# Shaping a nanobody against ribosomal protein L17

An aspartate on a helix of the bacterial 50S ribosomal protein L17 offered a nanobody a negative charge right beside a patch of leucine and alanines. This is how substitutions in that nanobody fared. Nothing was measured experimentally: all structures and binding effects are computed predictions.

Target: MRHRNTKAILNRPADQRKALVRNLLTNLFEHGTIKTTEAKAKAAAREAEKLITRIKGREEAHNAIRDLKQVIFTEKASKNALAYADKSTKTSGFTRVTKLGFRAGDNSLLVQVELIQD

Starting nanobody: QVQLQESGGGLVQPGGSLRLSCAASGTIVEDRRMGWYRQAPGKERELVASIWSEEYITYAESVEGRFTISRDNVKNTLYLQMNSLKPEDTAMYYCRDRRSGSWGQGTQVTVSS

Numbering runs sequentially along each chain, not by an antibody scheme. The aspartate, target D86, began with a salt bridge to binder R33 in CDR1 and hydrogen bonds to binder S50 and W52 in CDR2. W52 also lay against target A61, A64 and L82, while CDR1 and CDR3 approached a charged target loop of R58, E59 and E60. Each variant was built on the best design so far.

## R99Y

Binder R99, in CDR3, formed a salt bridge with target E59. With R99Y, predicted affinity rose, and the substitution was kept. The tyrosine rested against both target R58 and E59. Since this loop carries both charges, a neutral ring may have suited it better than a cation.

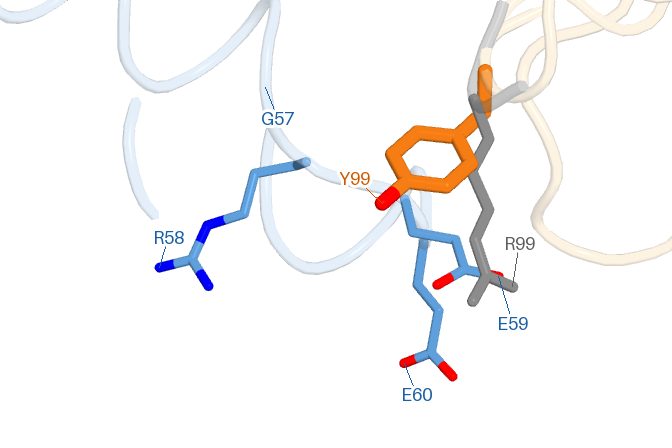
R99Y beside target G57, R58, E59 and E60, with the old side chain gray, the new one orange and target residues blue. Throughout, dashed lines are the polar contacts of just the one model drawn; only those that persist from model to model count as bonds in the text.

## R32Y/S53R

Binder R32, in CDR1, paired with target E59, while S53, in CDR2, grazed target I65. After R32Y/S53R, the binder showed a large loss in predicted affinity. No reliable binding arrangement emerged. Removing a salt bridge or crowding in a long arginine could each have been responsible.

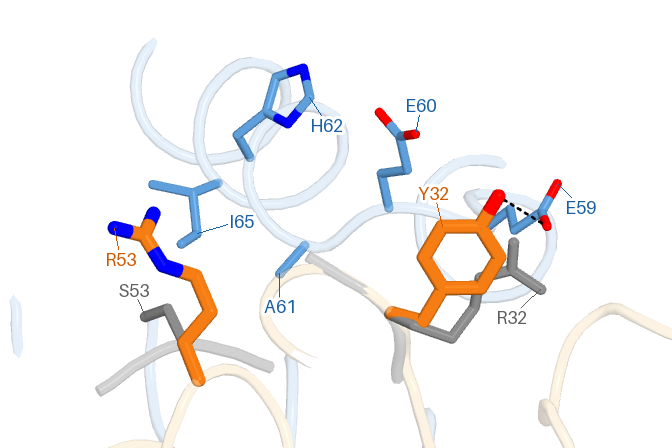
R32Y/S53R with target E59, E60, A61, H62 and I65.

## D31E/Y56F/R98Y

Binder D31 hydrogen-bonded to target A61 and H62, binder Y56 did so to target K69 and E75, and binder R98 formed a salt bridge with target D86. This variant's modelled affinity was far lower than that of the best design so far. Its placement was uncertain. Phenylalanine lacks tyrosine's hydrogen-bonding hydroxyl, but any of the substitutions might have done the damage.

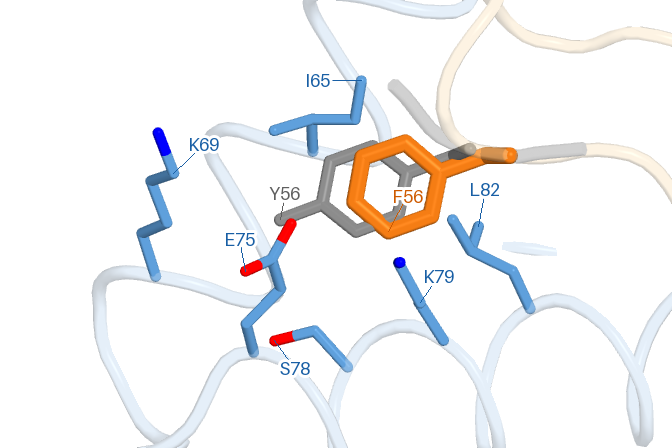
Y56F among target I65, K69, E75, S78, K79 and L82.

## D31Y/T58V

In CDR1, binder D31 sat near the like charge of target E60; in CDR2, T58 touched target A83. The binder was modified through D31Y/T58V, and its predicted affinity rose, so both were carried forward. Y31 lay against target E60 and kept the backbone hydrogen bond to target A61, while V58 retained the alanine contact. Relief of repulsion, a better nonpolar match, or both may have helped.

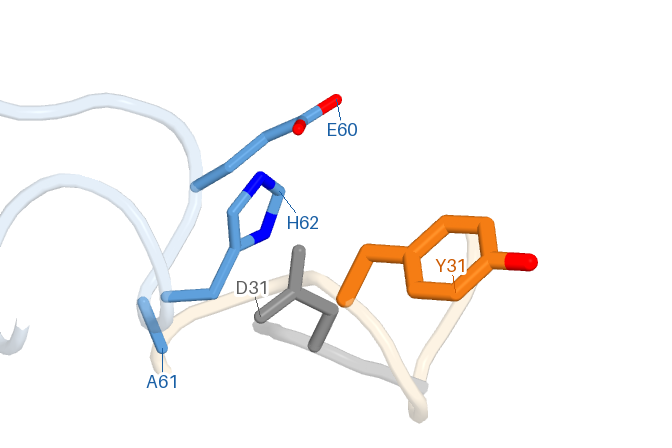
D31Y beside target E60, A61 and H62.

## S53T

Binder S53 only brushed target I65. After S53T, computed affinity was about level with the best design so far, and serine stayed. Threonine made similarly faint contact, and neighbouring CDR2 contacts shifted a little. The extra methyl group probably had little to do at this edge of the interface.

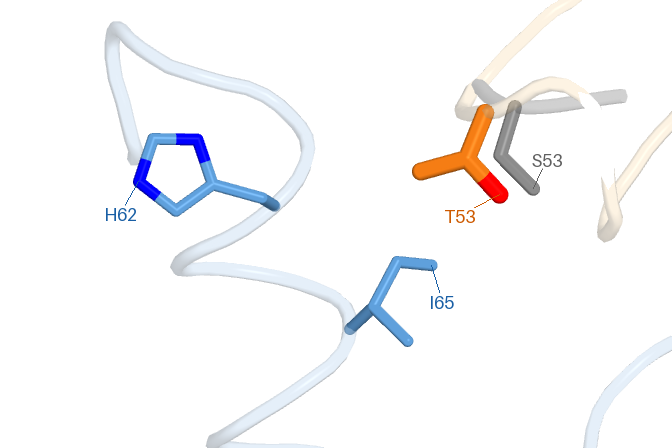
S53T near target H62 and I65.

## Y31F/Y56W/Y59H

Binder Y31 touched target E60, Y59 skimmed target K87, and Y56 lay across target I65, K79 and L82 while hydrogen-bonding to target K69 and E75. Predicted affinity was far lower for this variant. Tryptophan covered much the same surface without those hydrogen bonds, F31 lost target E60, and H59 had no lasting contact. The missing hydroxyls may have mattered, though their effects could not be separated.

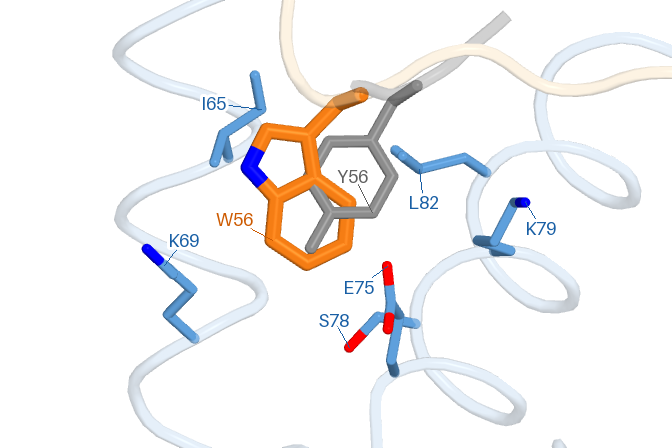
Y56W among target I65, K69, E75, S78, K79 and L82.

## S50A/Y56V/V58I

Within CDR2, S50 hydrogen-bonded to target D86, Y56 spanned the target patch around I65 and L82, and V58 met target A83. With these substitutions, expected affinity fell steeply. The complex could not be modelled with confidence, perhaps because the serine hydroxyl and the whole tyrosine ring disappeared together.

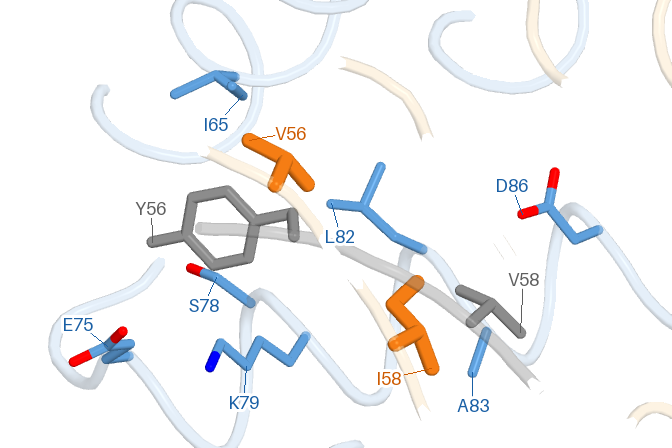
Y56V/V58I with target residues including I65, L82, A83 and D86.

## I28T/M34L/I57T

Binder I28 and M34, in CDR1, and I57, in CDR2, had no consistent contact with the target. After I28T/M34L/I57T, the binder showed a gain in predicted affinity and became the best design so far. The new residues also stayed off the target, though binder Y31 now reached target H62 and binder W52 reached target I55. Subtle loop reshaping is possible, but direct contacts did not explain the gain.

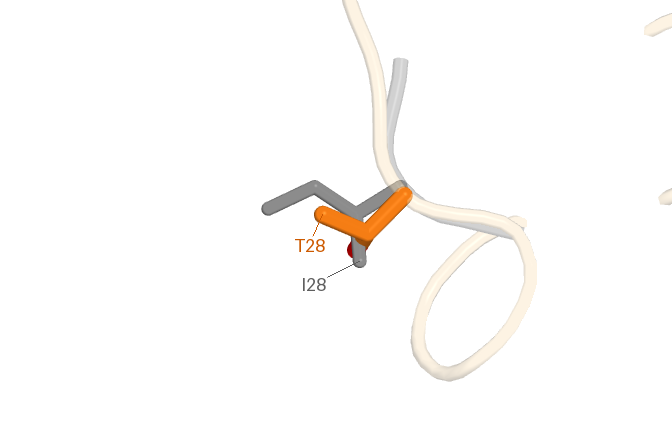
I28T, with no target residue near enough to draw.

## Y56D

Binder Y56 combined a broad ring contact with hydrogen bonds to target K69 and E75. The Y56D variant's computed affinity was far lower than that of the best design so far. It found no dependable orientation. A short, charged aspartate probably could neither cover target I65 and L82 nor reach the tyrosine's polar partners.

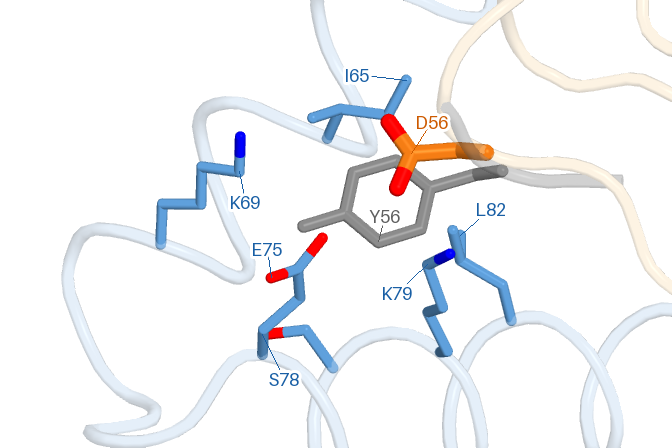
Y56D with target I65, K69, E75, S78, K79 and L82.

## Y56I

The same binder tyrosine touched target I65, K69, S78, K79 and L82. When it became isoleucine, predicted affinity fell sharply. I56 retained only target I65 and L82, and binder W52 lost target I55. Hydrophobicity alone was apparently insufficient without tyrosine's reach and polar tip.

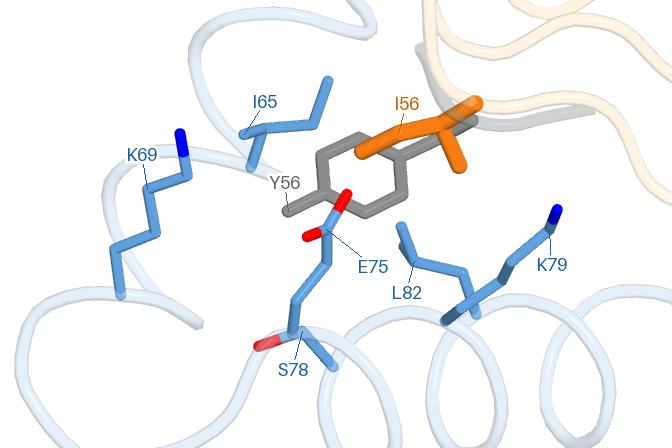
Y56I with target I65, K69, E75, S78, K79 and L82.

## R32N/R33I/W52M

Binder R32 paired with target E59, R33 hydrogen-bonded to the target backbone at K56 and R58, and W52 nestled among nonpolar residues while bonding to target D86. After these substitutions, the binder showed a large loss in modelled affinity. Its position was unresolved, plausibly because several polar anchors and a large ring were removed at once.

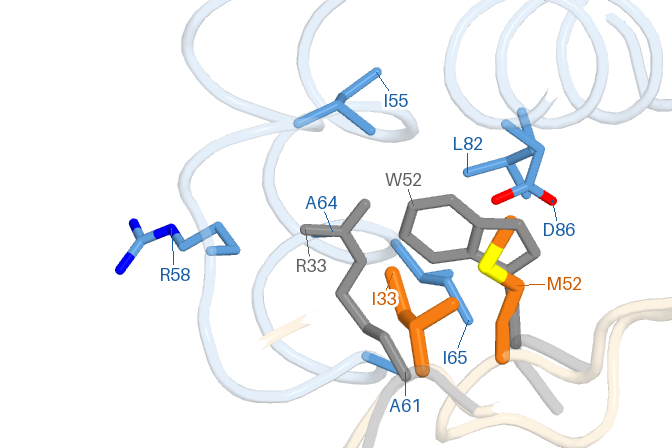
W52M/R33I, laid onto the earlier design's pose, with target residues including I55, A61, L82 and D86.

## R98G

Binder R98, in CDR3, engaged target D86 through a salt bridge and a hydrogen bond to its backbone. Seemingly, R98G left predicted affinity about the same, and it was not adopted here. Glycine made no lasting contact, but binder R33 formed a salt bridge with target D86, framework Y37 bonded to that residue's backbone, and framework L47 met target K87. These gains may have offset the missing arginine and some lost CDR1 contacts.

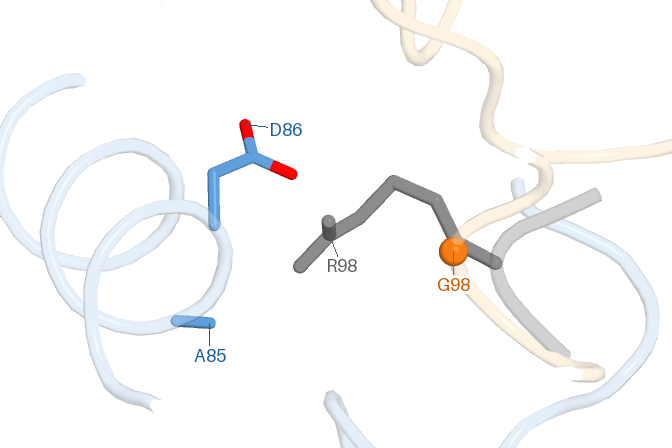
R98G near target A85 and D86.

## R32K/R33E/W52Y

Binder R32 held target E59, R33 held the target backbone, and W52 touched target I55, A61, A64, L82 and D86. Through R32K/R33E/W52Y, predicted affinity dropped far below the best design so far. No trustworthy complex resulted. Glutamate cannot replace arginine as a hydrogen-bond donor and might repel target D86, although the other substitutions could also have contributed.

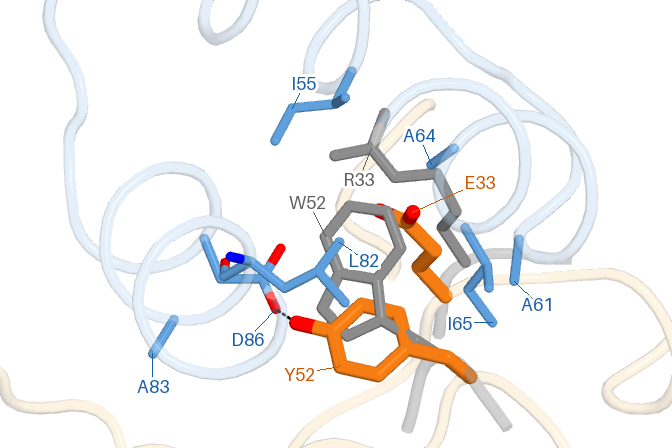
W52Y/R33E with target residues including I55, A61, A64, L82 and D86.

## R33T/W52K/R98Y

Binder W52 and R98 both bonded to target D86, while R33 lay against target K56. After R33T/W52K/R98Y, the binder suffered a large loss in expected affinity. It could not be placed reliably. Lysine could in principle pair with the aspartate, but would probably fill tryptophan's nonpolar space poorly, and both arginines were gone too.

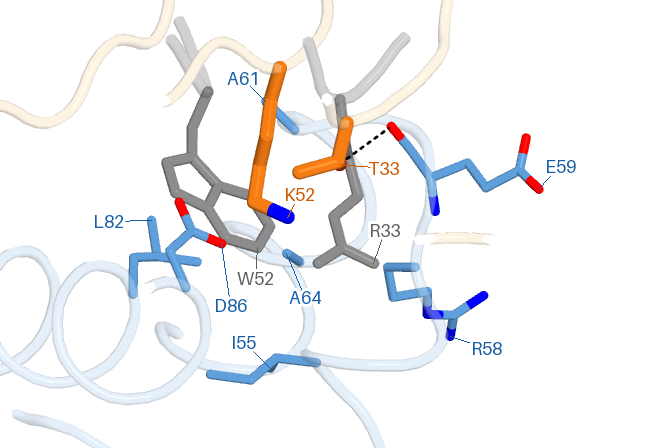
W52K/R33T with target residues including I55, R58, A61, L82 and D86.

## Y31K/V58T/Y99K

Binder Y31 touched target E60 and H62, V58 met target A83 and D86, and Y99 covered target G57 through E59. This variant's predicted affinity was far lower. The lysines touched target E60 and E59 without forming salt bridges, while T58 gained a hydrogen bond to target D86. Lost ring contacts may have outweighed any benefit from placing positive charges near glutamates.

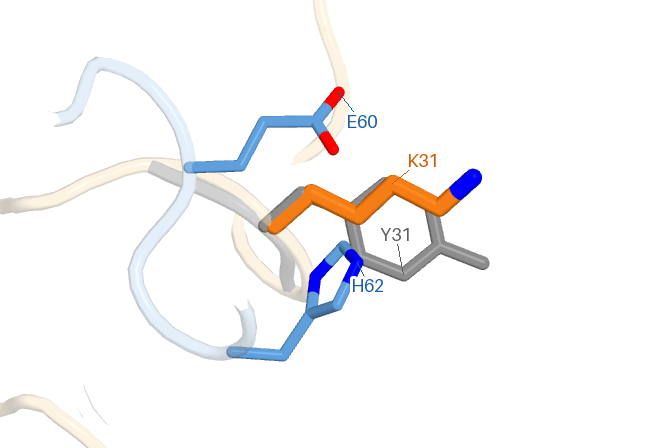
Y31K beside target E60 and H62.

## Y59I/R98D/Y99D

Binder Y59 grazed target K87, R98 paired with target D86, and Y99 lay along the target loop. With Y59I/R98D/Y99D, computed affinity fell a long way. D98 faced the like charge of target D86, D99 scarcely reached the loop, I59 had no stable contact, and binder R32 lost its salt bridge. Repulsion from the target's acidic residues was a likely contributor.

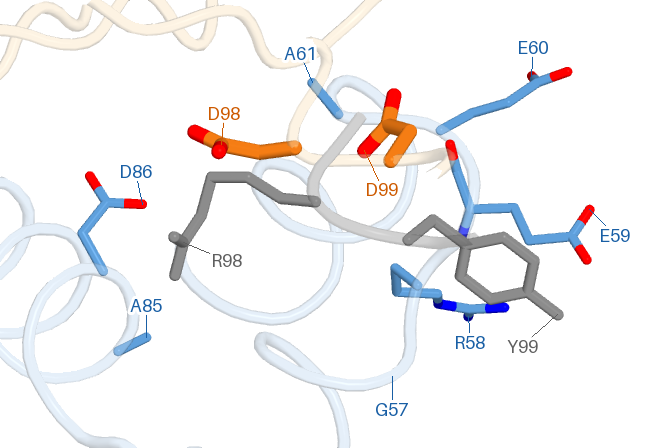
Y99D/R98D with target G57 through A61, A85 and D86.

## S53T/R98G/G101K

Binder S53 brushed target I65, R98 engaged target D86, and G101, in CDR3, had no persistent contact. After S53T/R98G/G101K, the binder showed a gain in predicted affinity, and all were kept. T53 remained peripheral, and neither G98 nor K101 held the target. Binder Y37, L47 and W52 gained contacts with target D86, K87 and A85, respectively, while CDR1 lost some. Since S53T and R98G had each been roughly neutral alone, G101K or the combination probably helped, by a route the contacts left unclear.

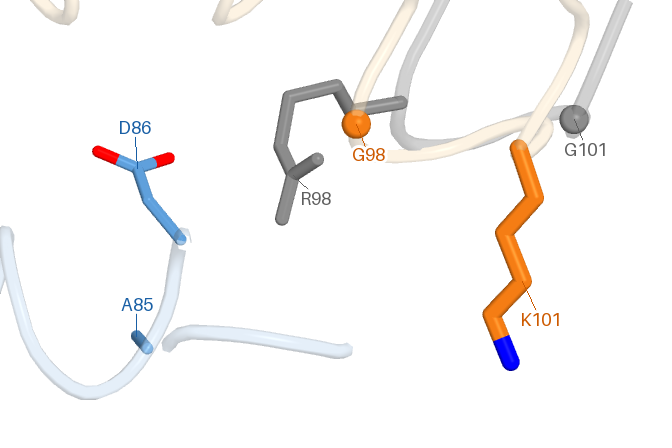
R98G/G101K with target A85 and D86.

## The resulting design: I28T/D31Y/M34L/S53T/I57T/T58V/R98G/R99Y/G101K

That variant was the best overall, with a confidently modelled interface and predicted binding far better than at the start.

Final nanobody: QVQLQESGGGLVQPGGSLRLSCAASGTTVEYRRLGWYRQAPGKERELVASIWTEEYTVYAESVEGRFTISRDNVKNTLYLQMNSLKPEDTAMYYCRDGYSKSWGQGTQVTVSS

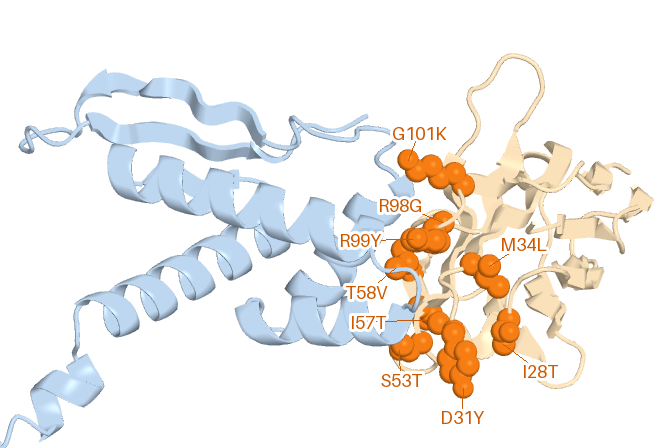
The whole final complex, with the target pale blue, the binder pale orange and side chains that differ from the start as orange spheres.

## What this target wants

The predictions favored a binder that surrounded target D86 with hydrogen-bond donors: a small hydroxyl at binder position 50, framework Y37 reaching the backbone, and tryptophan at 52, whose ring also covered target A61, A64 and L82. Binder arginines at 32 and 33 held target E59 and the backbone around target K56. Positions 32, 33, 50 and 52 were changed only in groups, so their individual importance remains inferred.

Tyrosine was favored at binder position 56. Aspartate and isoleucine each caused a large predicted loss alone, although in the final model the tyrosine retained only its contacts with target I65 and L82. The best designs also placed neutral aromatic rings at binder positions 31 and 99, beside the charged loop, and valine at 58, against target A83. Arginine at binder position 98 was dispensable despite its salt bridge.

The predictions argued against shrinking the CDR2 aromatics, putting acids near target E59, E60 or D86, and trading rings for lysines merely because a glutamate lay nearby.